A nanobody against a Pseudonocardia nuclear transport factor 2 family protein

The site on this nuclear transport factor 2 family protein from Pseudonocardia poses a mixed chemical problem. Its mostly helical surface sets aliphatic side chains and prolines among hydroxyl groups and charges, so a binder has to cover nonpolar patches without stranding the polar groups beside them. All structures and binding outcomes here are computed, and none comes from an experiment.

Target sequence: MTDEPIRTFLDALHSGDPERMQAVLADDVVLNSPILDDPIIGSGPATAVLGLLSSIIDDLTFGEVLTGEVHVAVHLTGTVDAHPIEAVDHLEFDPAGRVRTMTVLARPLAAVVALQNRLAPTLGAPALALVPEGAGGAGASA

Starting nanobody: QVQLQESGGGLVQAGGSLRLSCAASGSISSSDAMGWYRQAPGKQREFVAISIGTATNPAGSVKGRFTISRDNAKNTVYLQMNSLEPEDTAVYYCNVIAGNDLYWGQGTQVTVSA

In silico complex, binder last:
């Protein structure tokens, strides 16, 4: 696979333009988020969610691209509400060079919770609170 | 098949407020995405706010000054813009993503004078 489909996808994601994003997704794309249990299916719904994520993540920066036989992994970094976030976009392209499957893997936990809390009002995902371990002593009281 | 009608733009002094509305006609569901984008002269179109699914979310804001809300019974999305600055001057576009189809309104001009 040439680098052009990968570059086109990354440029679209960075642009925030819904028409450019939909153009690089298969019509039946499957997007697996780091937050929701169920996939987001279809180029329209995936475009909407990816646009929202691009607006929530500040200073989105693409790093190394790792190419396997079937999949491509793209490292990325950014910030969500002052929490540094690190992620890998794990991509499968169809024969036409559109993304068919996208799985987003992200860390650390505090940044993923911050991301979920920004998405909760829009996607209906629950807001979460991190409870410090050990707040009630060695046996944890909470 | 979806038609969008924006309203509520105009001229406002810095520090003022405007409320934009976008009414959608045609077949959309509460799970379809409705949102706002803007384009200033000489700049690329930028994302402002979105509402997806049955959740009505006021937090799709720029710098905490803008709030999106949605009335699914009217197929209408709103953008409340507070503490407006001259840099907010742009054409504001309503967008709907229904299934795999993208729809745009004609846009409404917002001008913020110093």

Numbering runs sequentially along each chain, without an antibody scheme, and residues belong to the binder unless marked as the target's. At the start, CDR2 lies against target A48, P121 and T122. In CDR3, N100 hydrogen-bonds to target Q22, D27, S43 and G44, while framework R45 forms salt bridges with target D17 and E19. Each round modifies the current lead, which is initially this design.

Round 1. A55→W enlarges a CDR2 alanine that rests on target P121 and T122. The replacement is predicted to destabilize the complex greatly. The tryptophan lies against target V49 and L123 instead, and N100 loses its packing on target S43. The indole probably cannot fit where the methyl sits, and shifts the pose.

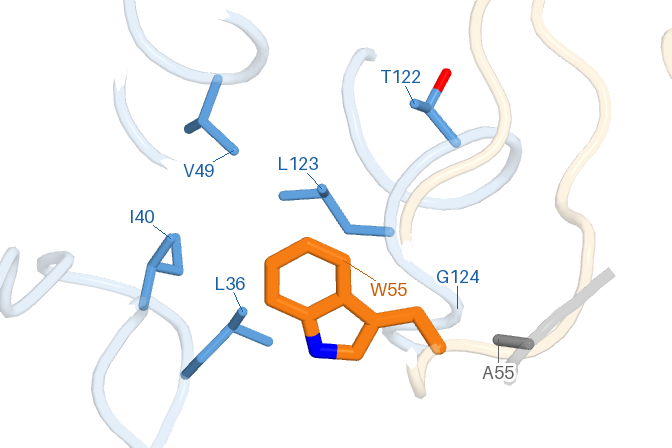
A55→W near target V49, T122 and L123, with the old binder laid onto the new pose, the old side chain gray, the new one orange and target residues blue. In every panel, a dashed line is a polar contact in that particular model; the discussion ignores those that don't recur across predictions.

Round 2. A33→E/A55→K/G99→A changes all three loops. A33 grazes target A48, A55 rests on target P121 and T122, and G99 skims target G44 and P45. The variant underperforms badly in silico. E33 meets target A48, but K55 only brushes target L123 and G124, A99 has no lasting partner, and N100 and L102 lose some packing. Placing charges against uncharged surface may be costly, though no single replacement can be blamed.

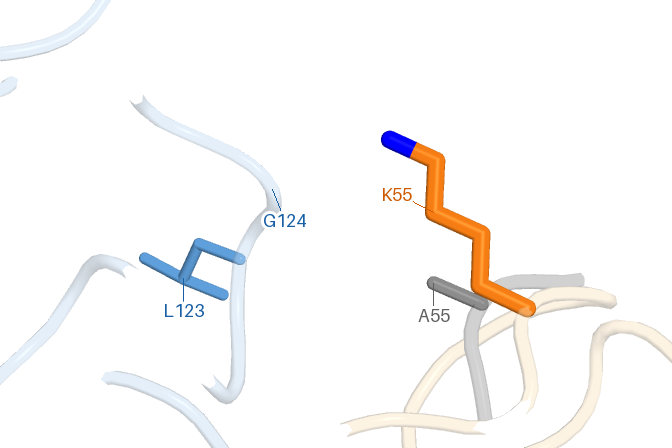
A55→K beside target L123 and G124, with the old binder laid onto the new pose.

Round 3. A55→N/N57→M/G99→L alters the same A55 and G99 along with N57, a CDR2 residue hydrogen-bonded to target T122. By the model, this design is far less likely to bind. N55 keeps the alanine's partners, M57 reaches target I56 and R118, and L99 makes a backbone hydrogen bond with target G44. However, N100 loses its bonds to the backbone of target D27 and S43, which may outweigh the gains.

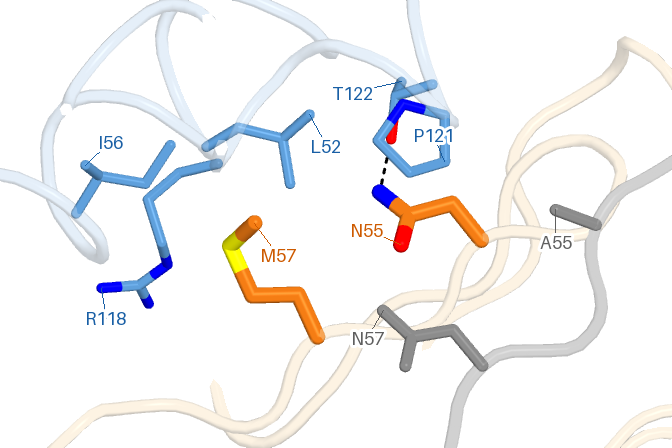
A55→N/N57→M with target I56, R118, P121 and T122, the old binder superposed on the new pose.

Round 4. A55→Y puts a phenol in place of the methyl on target P121 and T122. The variant underperforms in silico. The tyrosine keeps both partners and adds target G124, so the contacts do not explain the decline. Taken with the tryptophan result, it suggests that bulk is unwelcome here.

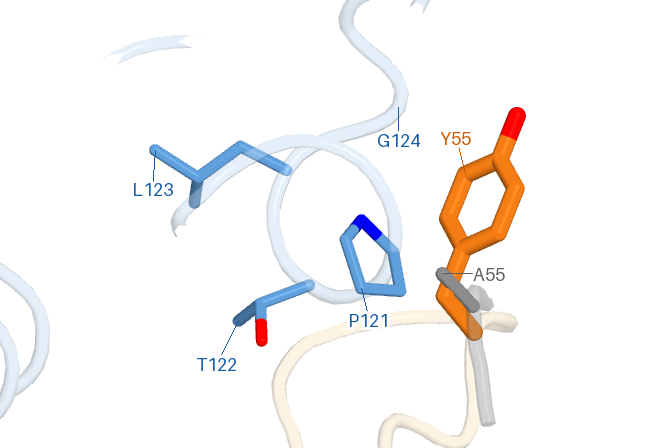
A55→Y beside target P121, T122, L123 and G124.

Round 5. G99→T adds a branched side chain to the CDR3 glycine that skims target G44 and P45. It is predicted to destabilize the complex strongly. T99 bonds backbone to backbone with target G44, and N57 gains a bond to the backbone of target R118, but N100 loses hydrogen bonds to target Q22, D27 and S43. Glycine may permit the loop shape that positions N100.

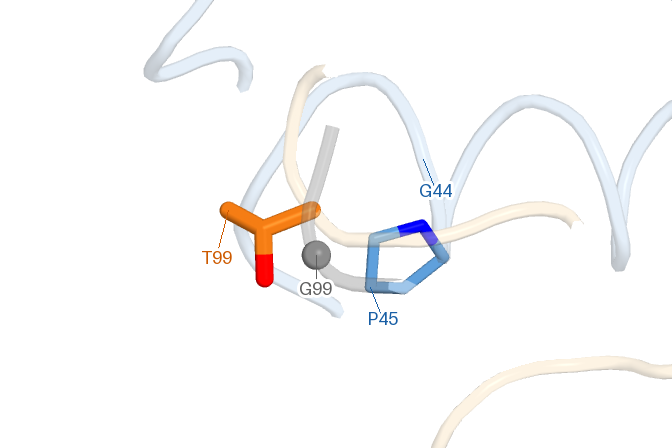
G99→T with target G44 and P45.

Round 6. N57→R exchanges the amide bonded to target T122 for a long cation. The model rates this design less likely to bind. The arginine lies along target L52, I56 and R118 and bonds to the backbone of the last. It also brings its charge close to that of target R118, and repulsion is a plausible cost.

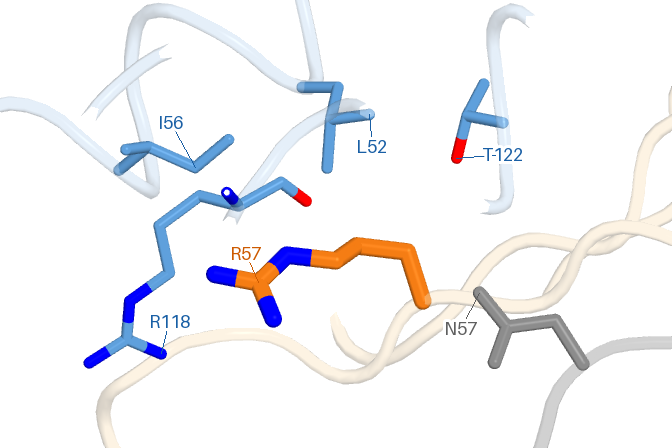
N57→R among target L52, I56, R118 and T122, with the old binder laid onto the new pose.

Round 7. T54→G/A55→T/L102→Q spans CDR2 and CDR3. T54 has no consistent contact, A55 rests on target P121 and T122, and L102 covers target P18, E19 and Q22. The combination is predicted to stabilize the complex and becomes the current lead. G54 remains free, while T55 hydrogen-bonds to target P121 and T122. Q102 retains the leucine's packing and adds bonds to target Q22 and the backbone of target P18. Satisfying these polar groups probably helps, but each replacement's share is unknown.

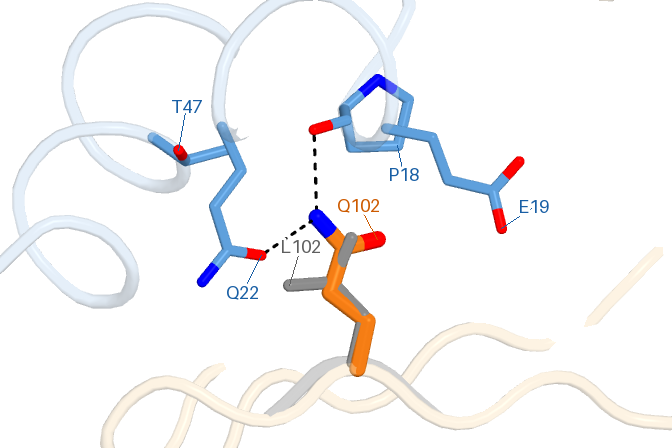
L102→Q with target P18, E19, Q22 and T47.

Round 8. I52→S shortens a CDR2 isoleucine lying against target A48 and T122. In silico, it underperforms the current lead. The serine's backbone bonds to target T122 and N57 picks up target I56, but the isoleucine's packing disappears. That nonpolar cover appears to be worth more than the new contacts.

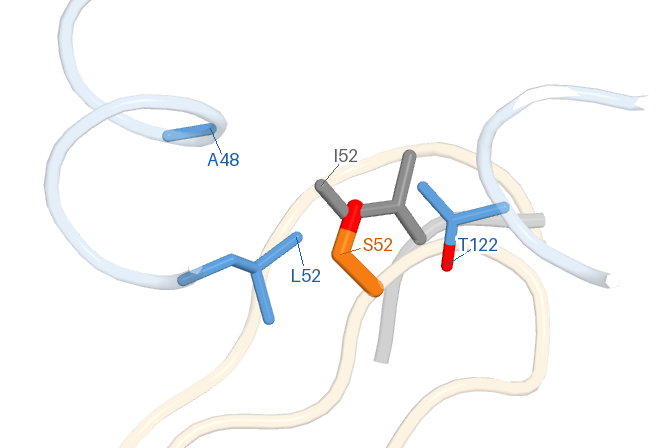
I52→S near target A48, L52 and T122.

Round 9. N57→W replaces an asparagine that, in the current lead, leans on target L52. Binding becomes far less likely, by the model. The indole spreads over target L52, I56 and R118 without a hydrogen bond, and T55 loses its bond to the backbone of target T122. The broad ring may displace the neighbouring loop.

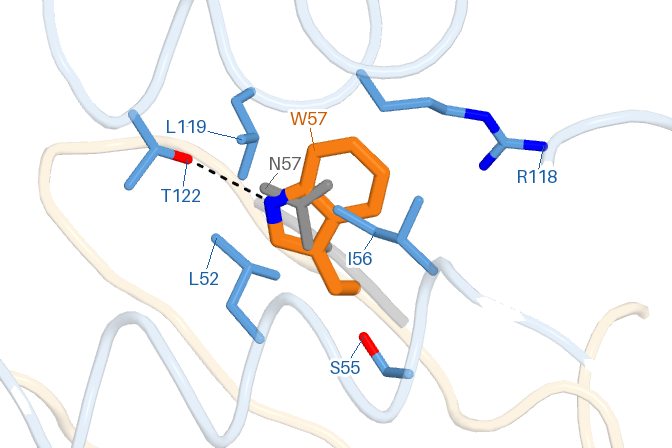
N57→W among target L52, I56, R118 and T122.

Round 10. I97→T puts a smaller, polar side chain where CDR3 covers target G44, T47 and A48. This is predicted to destabilize the complex severely. Of those partners the threonine keeps only target G44, and N100 no longer presses on target S43. The isoleucine's reach and nonpolar character seem necessary along this helix.

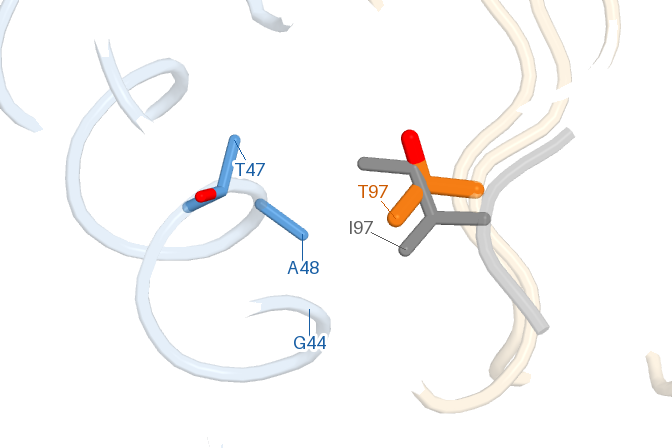
I97→T against target G44, T47 and A48.

Round 11. I52→L/I97→Y/G99→P changes the isoleucine on target A48 and T122, the isoleucine on target G44, T47 and A48, and the glycine near target P45. The design underperforms by a wide margin in silico. The model cannot place it reliably, so contacts offer no explanation.

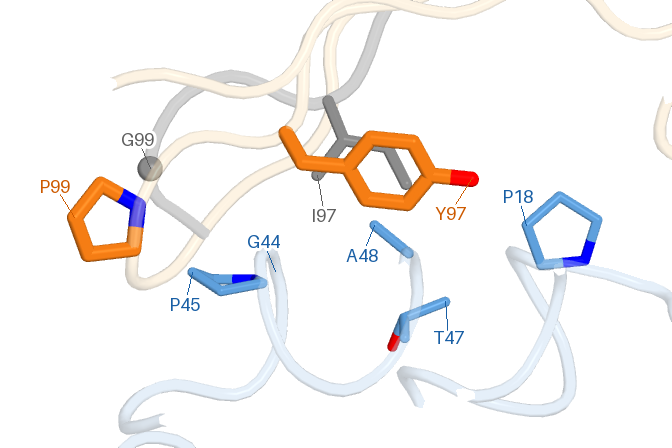
I97→Y/G99→P with target P18, G44, P45, T47 and A48.

Round 12. N57→Y brings a phenol to the position leaning on target L52. It outperforms in silico and is carried into the current lead. The tyrosine contacts target L52, S55, I56 and T122, and hydrogen-bonds to target T122 and the backbone of target R118. The P58 backbone also gains a bond to target S55, although T55 and W104 lose bonds to target T122 and E19, respectively. Tyrosine seems to combine packing and polar anchoring without arginine's charge or tryptophan's width.

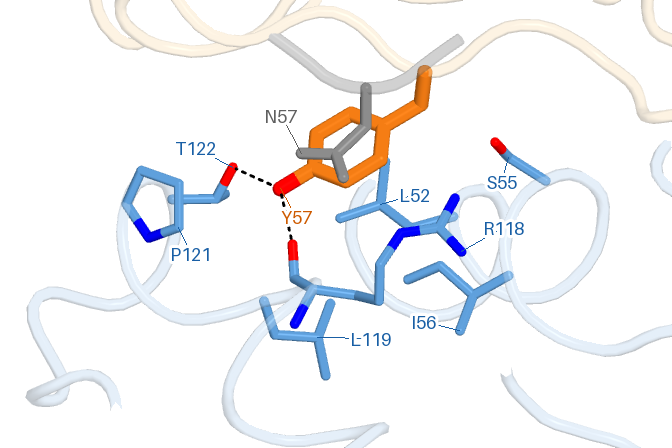
N57→Y among target L52, S55, I56, R118 and T122.

Round 13. A33→F/I52→S/T55→W alters residues that respectively graze target A48, cover target L52 and T122, and rest on target P121. The model finds this variant much less likely to bind and yields no trustworthy arrangement of the complex. S52 and W55 each fare poorly alone in earlier predictions, so the effect of F33 remains open.

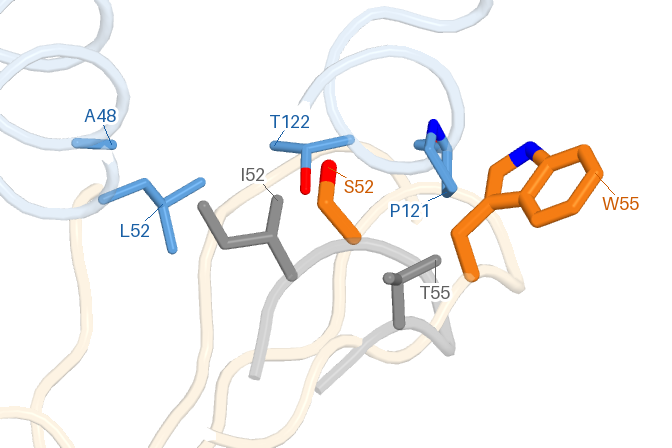
I52→S/T55→W with target A48, L52, P121 and T122.

Round 14. Y57→H shrinks the ring that spans target L52, S55, I56, R118 and T122. The replacement is predicted to destabilize the complex. Histidine keeps the packing on target L52 and the bond to target T122 but loses the rest, and P58 releases target S55. The imidazole is probably too short to bridge these helices fully.

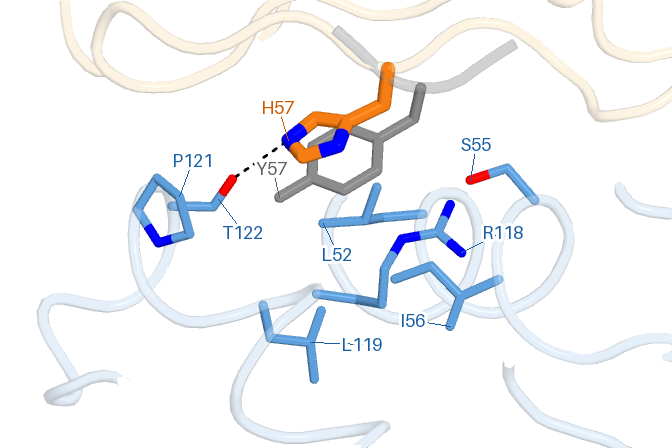
Y57→H among target L52, S55, I56, R118 and T122.

Round 15. G99→S adds a small polar side chain beside target G44 and P45. The result underperforms in silico. Serine touches them as lightly as glycine does, while N100 loses its contact with target G42. Even a small side chain may bias the loop.

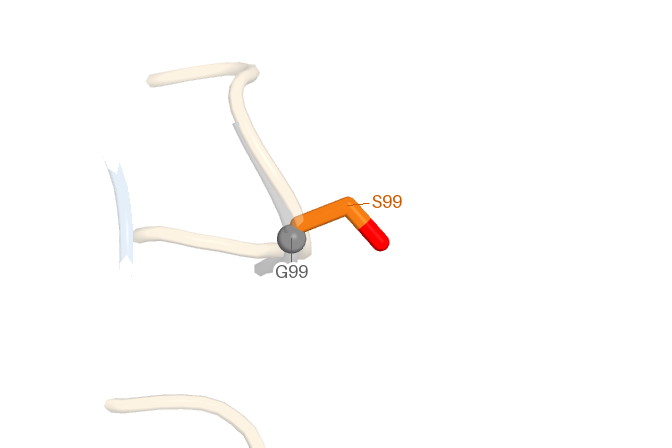
G99→S, with no target residue close enough to be drawn.

Round 16. Y57→M/P58→L/G99→S replaces the tyrosine between target L52 and R118, the proline bonded to target S55, and the glycine near target G44. By the model, binding is far less likely. No dependable pose emerges, so loss of the tyrosine's network is only a possible cause.

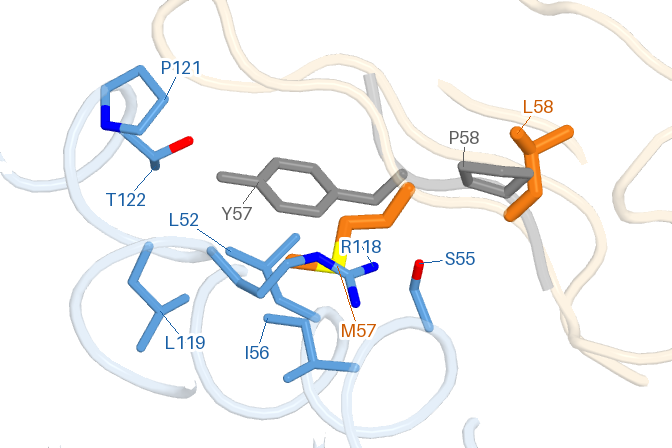
Y57→M/P58→L near target L52, S55, I56 and R118, with the variant laid onto the earlier design's pose.

Round 17. G99→L, now on its own, sets a large aliphatic group where glycine skims target G44 and P45. It is predicted to destabilize the complex greatly. The leucine meets target P45 and makes a backbone bond with target G44, yet N100 loses its bonds to target Q22 and D27. As with threonine, local gains apparently come at the neighbour's expense.

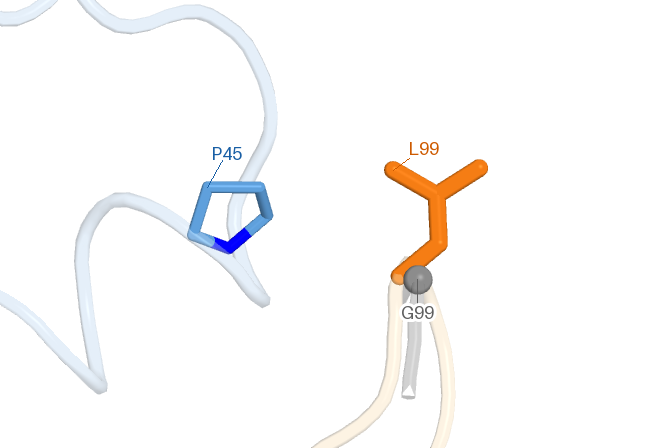
G99→L beside target P45.

Round 18. T55→G removes the side chain resting on target P121. This design outperforms in silico and becomes the current lead. G55 only brushes target P121 and T122, but the G54 backbone now bonds to that of target P121, and the I52 backbone to target T122. Y57 gives up its contact with target S55. Adjacent glycines probably let the main chain settle against the helix.

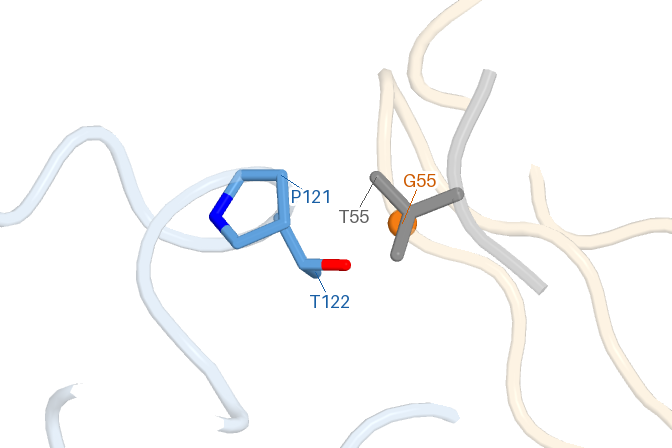
T55→G with target P121 and T122.

The best design overall is that of round 18, carrying T54→G/A55→G/N57→Y/L102→Q relative to the start. By the model it is far more likely to bind than the starting nanobody, and its interface is predicted with confidence.

Final sequence: QVQLQESGGGLVQAGGSLRLSCAASGSISSSDAMGWYRQAPGKQREFVAISIGGGTYPAGSVKGRFTISRDNAKNTVYLQMNSLEPEDTAVYYCNVIAGNDQYWGQGTQVTVSA

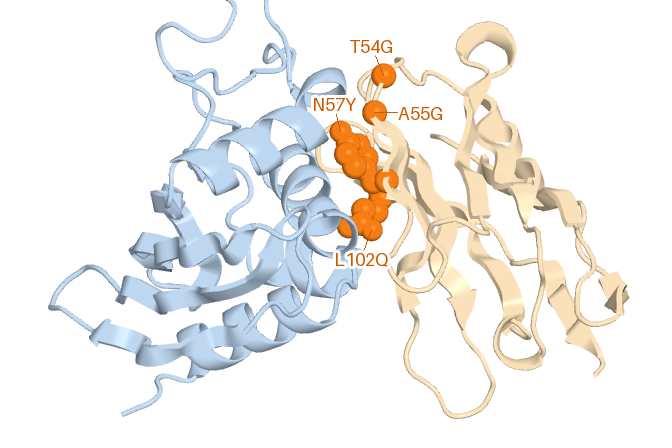
The whole final complex, with the target pale blue, the binder pale orange and side chains that differ from the start as orange spheres.

For this target, the predictions favor a CDR2 with nonpolar I52 over target A48 and L52, and glycines at 54 and 55 that leave the backbone free to bond with target P121 and T122. Tyrosine fares best among the residues tried at 57, where it packs and hydrogen-bonds between target helices. In CDR3, they favor I97 along target G44, T47 and A48, and G99 beside the hydrogen-bonding N100. Q102 suits target P18 and Q22, although neither it nor G54 is tested alone. Framework Y37, R45, F47 and W104, never varied, supply aromatic packing and salt bridges. The predictions disfavor large aromatics at 55, arginine or tryptophan at 57, small polar residues at 52 and 97, and every side chain tried at 99.